User: What is the target, and where is its site?

Model: It is a tetratricopeptide repeat protein from a Gammaproteobacteria bacterium, possibly just one domain. The site is mostly helical, mixing nonpolar and charged side chains. All structures and outcomes here are computed, and none is measured in an experiment.

User: Here is the target: MANINSLTRMLERGQDSALLRFGLACAYLKEKPQDYQASLIQHLEQCLHLDPNYTAAYTMLAKAQIDQEAVSDAKRTLTAGIARASAQKDLQAEKTMAVFLKRISH

And the starting 71-residue minibinder: DDDDDDDDDDEEIISIFINIFEALITFFDDWEDDDGKAVLLKYLQKILKKDVSGKVKDKIMKAIKKFLKEN

Modelled complex:
């Protein structure tokens, strides 16, 4: 089973990819080691750097940013994700992120 | 070749997707938003088509379908 240690080992071998970064973020969410939120955000940001069309990462990053009370960052993240979902004609993802953005804009 | 790292990479890729699937379910459970989970699961499936061989994809899809039947 993939965990933080095994995925970090893959990353150290130079296998950096959007999929690996998203997997690491998910591993941090599952294991929740102490102070995991910074690592979670860092890996999601790198995921989006490697693949700006990774719409699932936008939603997860925004939630992590809200949990850290970085609401302005979360708004920026969701706005970018909505634009990417729209360009990909992914109406479901666009709608989901728009609902999230509306919720946190109050 | 059969002794290449490809087999080990496939198993690690499978593990990454299963880990993502489990985390997505748990992560959005805090929102009590079943629609959010379904949307993210569809994105997991889209990512699978992009990055994996047909045999590895079949294993991952089987695991996802089994979980959906149980829930």
């Amino acid at each position: 089973m993939a965990n933080i240690n095994s995925l970090t080992r893959m990353l150290e071998r130079g296998q950096d990819s959007a999929l690996l970064r998203f997997g690491l973020a998910c591993a941090y969410l599952k294991e929740k080691p102490q102070d995991y939120q910074a690592s979670l955000i860092q890996h999601l940001e790198q995921c989006l750097h490697l693949d700006p069309n990774y719409t699932a990462a936008y939603t997860m990053l925004a939630k992590a940013q809200i949990d850290q009370e970085a609401v302005s960052d979360a708004k920026r993240t969701l706005t970018a994700g909505i634009a990417r979902a729209s360009a990909q004609k992914d109406l479901q993802a666009e709608k989901t992120m728009a609902v999230f953005l509306k919720r946190i804009s109050h | 070749d059969d002794d290449d790292d490809d087999d080990d990479d496939d198993e690690e890729i499978i593990s990454i997707f299963i880990n993502i699937f489990e985390a997505l379910i748990t992560f959005f459970d805090d929102w009590e938003d079943d629609d959010g989970k379904a949307v993210l699961l569809k994105y997991l499936q889209k990512i699978l088509k992009k990055d994996v061989s047909g045999k590895v994809k079949d294993k991952i899809m089987k695991a996802i379908k089994k979980f959906l039947k149980e829930n």

Swaps are always in the binder, and each trial is compared with the running best. What about F28A, where the first helix touches the target's T59?

Model: The ranking is about the same, so F28 stays. The variant has no reliable pose, leaving it unclear what the ring contributes.

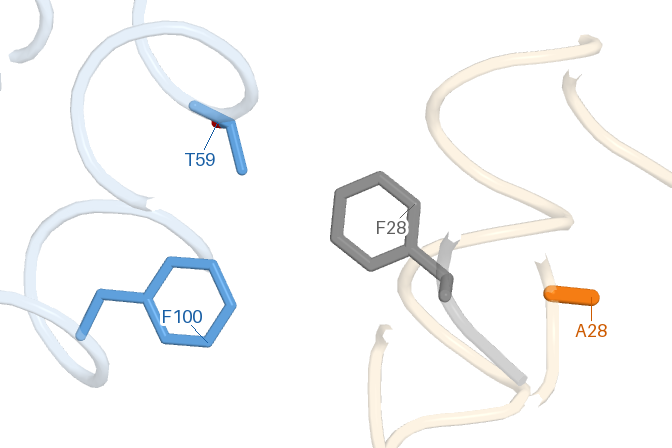
F28A near the target's T59 and F100, with the old side chain gray, the new one orange and target residues blue. Only one of the repeated predictions is pictured each time, with dashes for its possible hydrogen bonds; the text goes by what most predictions agree on, which may be fewer bonds.

User: Binder E12 lies against the target's M10 and forms a salt bridge with R13. What does E12D do?

Model: Predicted binding hardly changes, and E12 is kept. Aspartate has the same charge with less reach, but the pose is too uncertain to say whether the bridge survives.

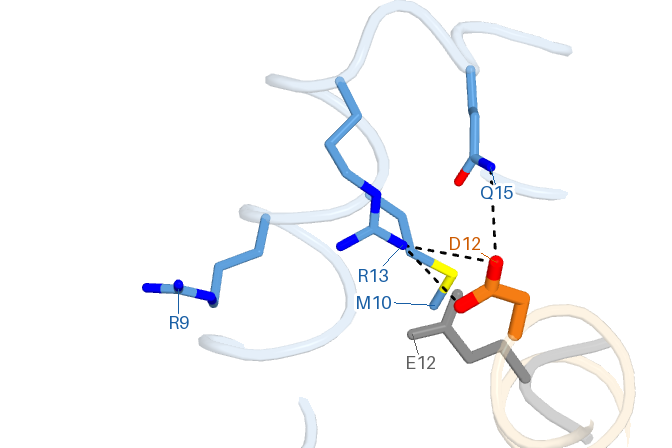
E12D beside the target's M10 and R13.

User: Next is N19H+I20F+L24Q. N19 hydrogen-bonds to the target's G23 backbone and K30, I20 touches its F22, G23 and C26, and L24 its F22 and M60.

Model: This ranks lower and is dropped. No dependable pose emerges. Bulkier rings or a polar glutamine may suit this largely nonpolar patch poorly, but their effects cannot be separated.

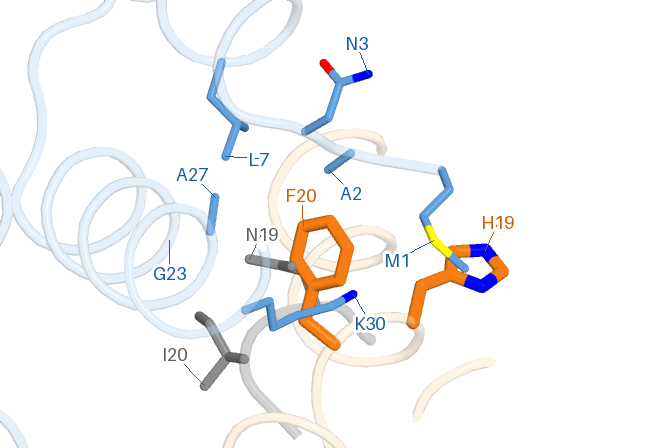
N19H and I20F, laid onto the earlier pose, near the target's G23, A27 and K30.

User: And F27V+K46F+K50E? F27 contacts the target's L29, M60 and K63, while the lysines pair with its D90 and D51.

Model: Computed binding goes down, so all three are discarded. The placement is uncertain, but losing both positive charges and setting a glutamate near the target's D51 is a plausible cost.

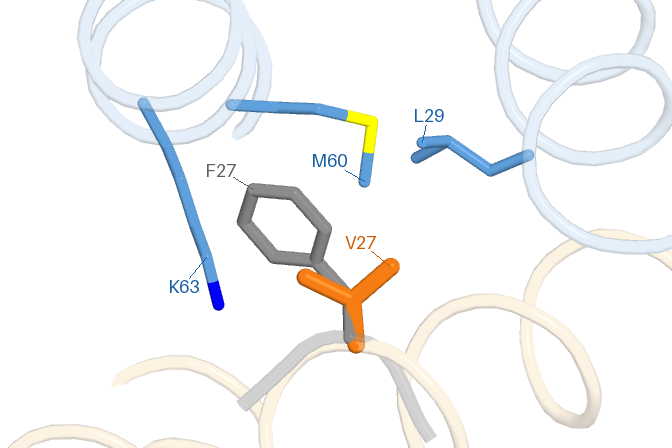
F27V with the target's L29, M60 and K63.

User: How about S15A+K42H? S15 grazes the target's M1 and A2, and K42 has no lasting contact.

Model: The pair ranks higher and becomes the running best. A15 rests against the target's A2, while H42 hydrogen-bonds to D90 and lies against Q92. Either the small nonpolar contact or the new polar one could be responsible.

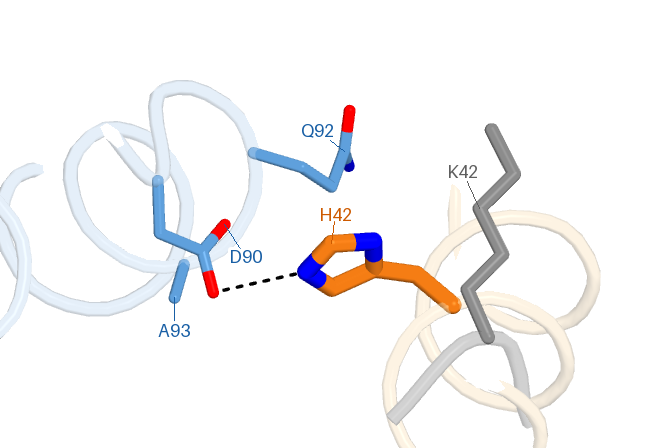
K42H near the target's D90, Q92 and A93.

User: Now N19M+I20N+D51W. Binder N19 and I20 sit around the target's G23, and binder D51 touches the target's L19.

Model: Predicted binding is far weaker, and the set is rejected. There is no trustworthy pose. Methionine gives up N19's hydrogen bonds, asparagine makes a nonpolar contact polar, and tryptophan adds bulk; any could contribute.

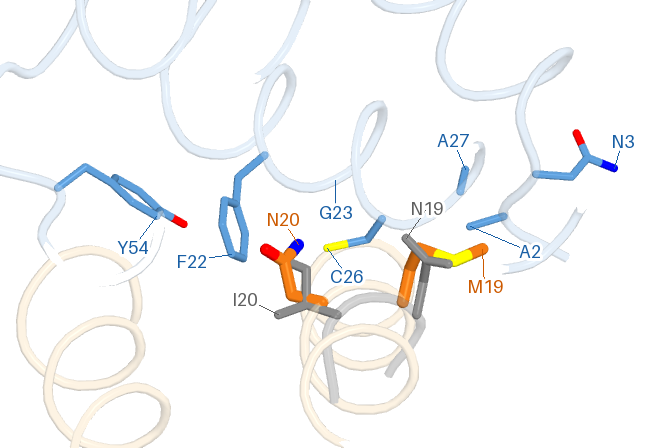
N19M and I20N near the target's F22, G23 and C26.

User: Binder T26 makes no steady contact. What happens with T26I?

Model: The calculation favors it, and it is carried forward. I26 meets the target's K30, and binder W31 gains contact with T59 and T96. Lysine's long hydrocarbon stem probably gives isoleucine a nonpolar surface to lean on.

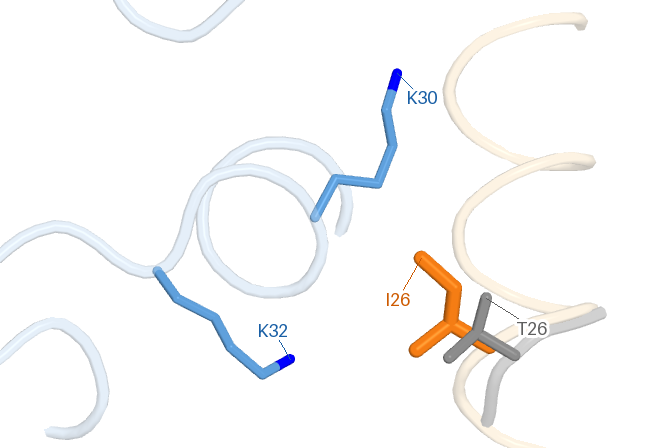
T26I beside the target's K30 and K32.

User: What of A23V+E32Q? A23 lies against the target's C26 and K30, and E32 only brushes its R103.

Model: It ranks far lower and is not kept. V23 adds contact with the target's L29, but binder N19, E22 and I26 each lose an interaction with K30, and Q32 holds no contact. Valine may crowd this spot, though E32Q could share the blame.

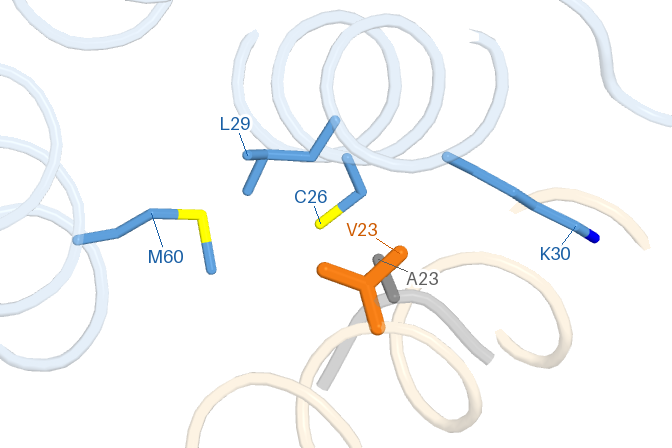
A23V among the target's C26, L29, K30 and M60.

User: And A23L alone, at that same spot by the target's C26 and K30?

Model: Computed binding goes down sharply, so alanine stays. The pose is unresolved, but together with the valine result this suggests little room for a larger side chain.

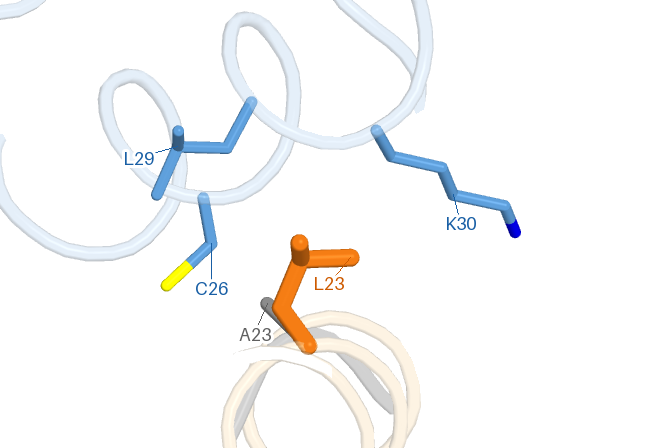
A23L with the target's C26, L29 and K30.

User: Next, F27L+I47P+D51N. F27 touches the target's L29, T59, M60 and K63, I47 its F22 and Y54, and binder D51 its L19.

Model: Predicted binding is stronger, making this the running best. L27 keeps the target's M60 and K63, P47 only skims L19 and Y54, and N51 stays on L19. Binder I26 gains L29 and F28 gains T96, while A23 loses K30 and W31 loses T59. The helices may settle differently, but the contacts do not single out a cause.

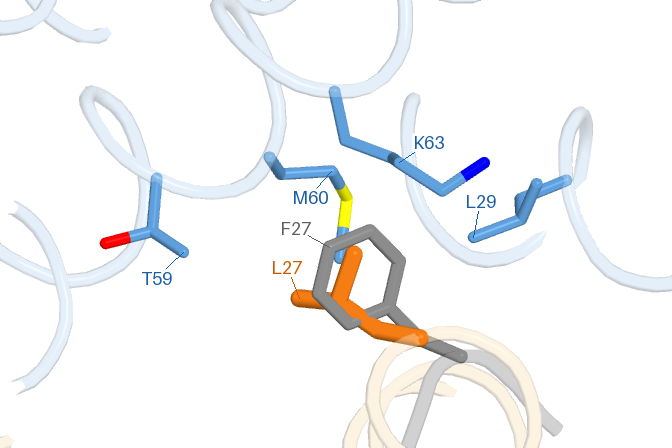
F27L near the target's L29, T59, M60 and K63.

User: What about N19A+A23G+N71M? N19 now hydrogen-bonds to the target's A2 backbone and K30, A23 touches its C26, and N71 has no steady partner.

Model: This ranks higher, and all three are carried forward. A19 sits against the target's G23, the binder's new glycine lightly touches C26, L29 and M60, and M71 stays free. Binder I18 gains A2 and L24 gains F22. Smaller residues may let the helix nestle closer, although no swap is isolated.

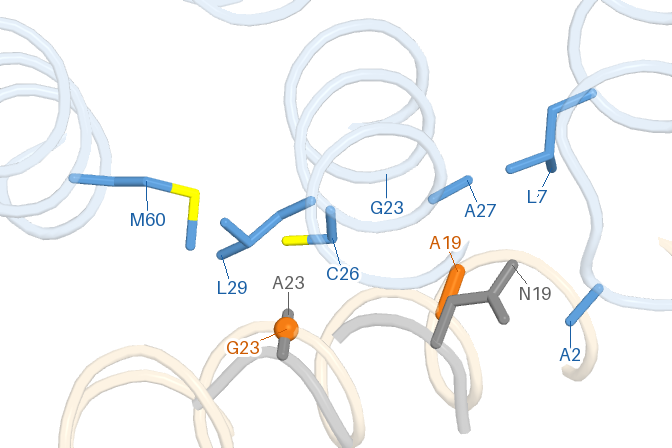
N19A and A23G near the target's G23, C26 and L29.

User: Binder E22 lies along the target's K30 and forms a salt bridge with it. How does E22D fare?

Model: Computed binding goes up, and D22 joins the running best. It keeps both interactions, while binder I13 loses the target's L19. A shorter acid may hold the bridge with less flexibility, but the contacts show no clear reason.

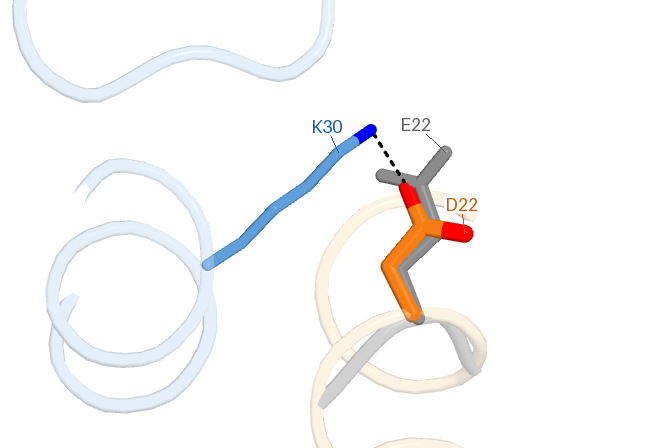
E22D beside the target's K30.

User: In the binder's loop, W31 covers the target's T96, V99 and F100. What does W31L do?

Model: It is disfavored by the calculation, so tryptophan stays. L31 reaches only the target's F100, binder F28 loses T96 and F100, and binder D30 trades its salt bridge with R103 for one with K63. The broad ring probably fills this patch and steadies its neighbors.

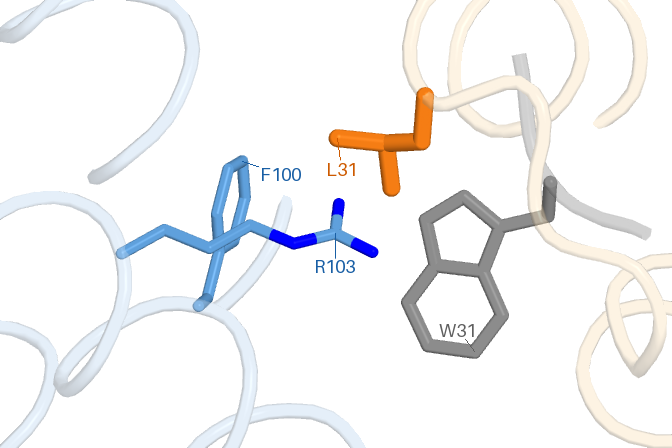
W31L, with the old binder laid onto the new pose, near the target's F100 and R103.

User: Now E12Q+A38E+Y43D. E12 meets the target's M10 and R13, and A38 grazes its Q92. Y43 spans its T55, A56, T59, A93 and T96, hydrogen-bonding to T59.

Model: Predicted binding is weaker, and the set is dropped. Q12 loses the salt bridge, E38 has no steady contact, and D43 keeps only the target's A56. A short, charged side chain seems a poor substitute for a ring on this uncharged surface.

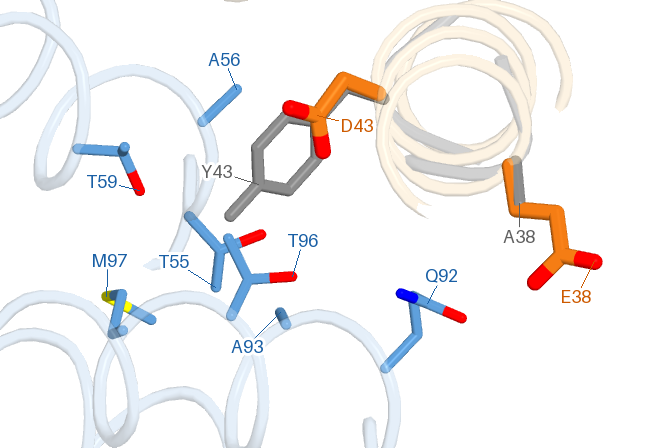
Y43D and A38E near the target's A56, T59, Q92 and T96.

User: What if it is just E12Q+A38E, changing the residues by the target's R13 and Q92?

Model: The ranking is essentially level, and the running best stands. Q12 keeps the target's M10 without the R13 bridge, and E38 touches Q92. This points to Y43D as the previous trial's liability and suggests that the bridge is dispensable.

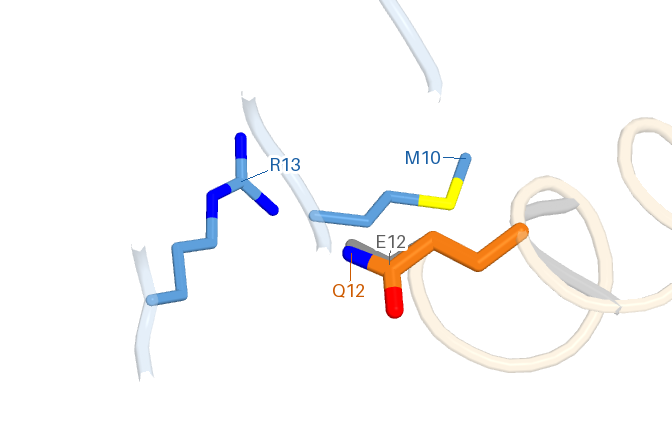
E12Q with the target's M10 and R13.

User: Binder V39 rests on the target's T96. How about V39S?

Model: It ranks lower, so valine remains. S39 still touches the target's T96 and hydrogen-bonds to it and to Q92. Those bonds may not repay the loss of valine's nonpolar bulk and the cost of taking a hydroxyl out of water.

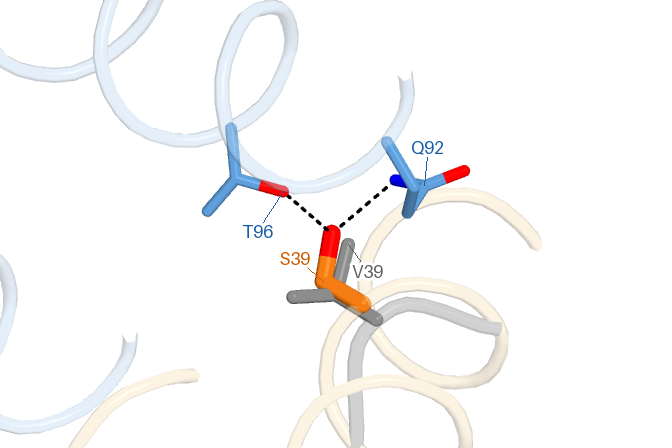
V39S near the target's Q92 and T96.

User: And N51T, where the binder's asparagine touches the target's L19?

Model: Computed binding goes down, and N51 is retained. T51 still meets L19, but binder K50 loses its salt bridge to the target's D51. The branched threonine may shift this part of the helix.

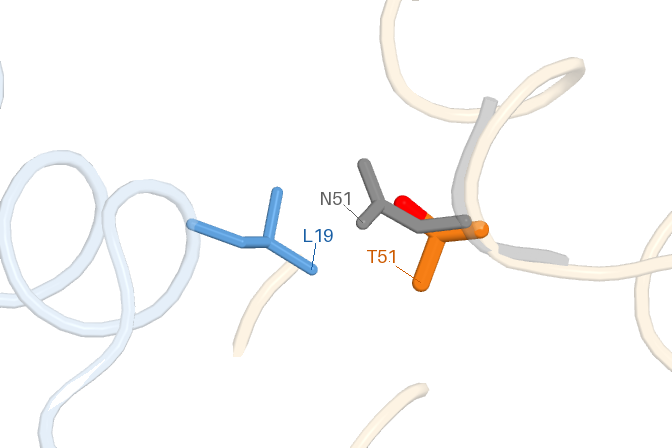
N51T beside the target's L19.

User: Binder F28 now lies against the target's T96 and F100. What does F28Y do?

Model: The calculation disfavors it, so F28 stays. Y28 has no steady contact, and binder D30, W31 and Y43 lose the target's R103, V99 and T96, respectively. Since alanine was neutral in the starting design, the trouble may be fitting the added hydroxyl more than losing the ring's contacts.

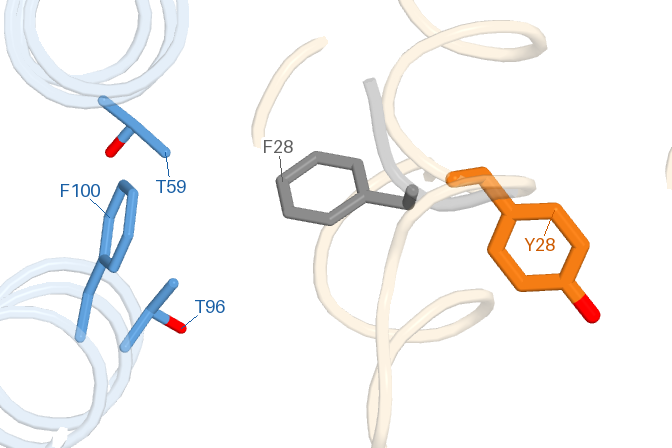
F28Y near the target's T59, T96 and F100.

User: What about D7S+E12Q+V39S? D7 has no steady partner, E12 meets the target's M10 and R13, and V39 its T96.

Model: This ranks lower and is set aside. S7 stays free, Q12 loses the bridge, and S39 hydrogen-bonds to the target's T96. V39S is the likeliest cause, since it also lowers the ranking alone.

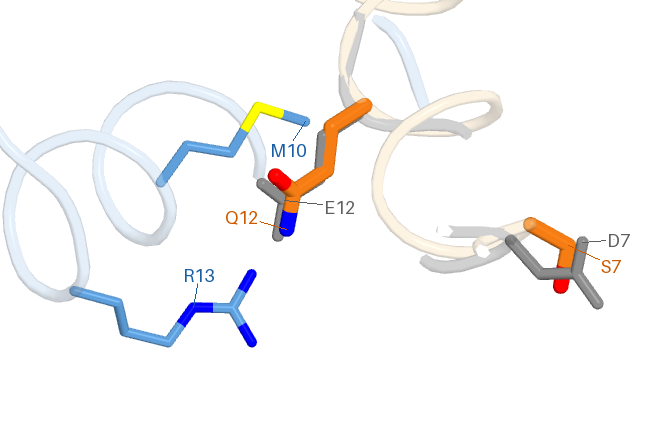
E12Q and D7S, with the target's M10 and R13.

User: Which design is best overall?

Model: The one carrying S15A+N19A+E22D+A23G+T26I+F27L+K42H+I47P+D51N+N71M. It ranks far higher than the start, and its interface is predicted with confidence.

Its sequence is: DDDDDDDDDDEEIIAIFIAIFDGLIILFDDWEDDDGKAVLLHYLQKPLKKNVSGKVKDKIMKAIKKFLKEM

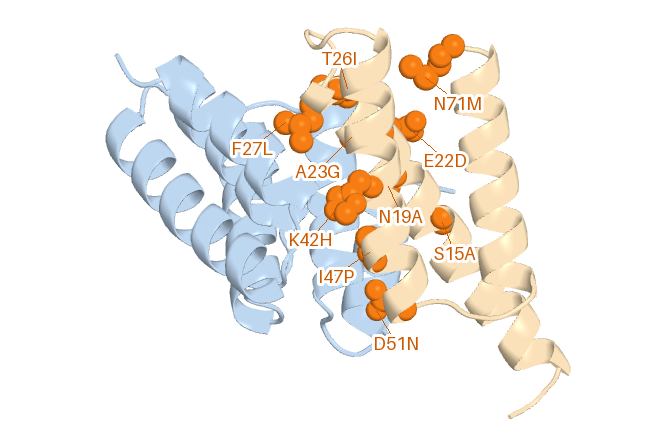
The final complex, target pale blue and binder pale orange, with side chains that differ from the start as orange spheres.

User: What does this target want from a binder?

Model: The predictions favor a nonpolar first helix, with binder I16, F17, I20 and L24 covering the target's M10, L19 and F22, and L27 meeting M60. Small residues seem to suit binder positions 19 and 23, while the target's K30 favors isoleucine at 26 and aspartate at 22.

Around the target's T96 and F100, they favor binder F28, W31, V39 and Y43, with the tyrosine also hydrogen-bonding to T59. Binder H42, K46 and K50 supply polar partners for the target's D90 and D51, and asparagine is preferred to threonine at binder 51.

The calculations argue against bulk at binder position 23, a hydroxyl at 28 or 39, a smaller side chain at 31 and an acid at 43.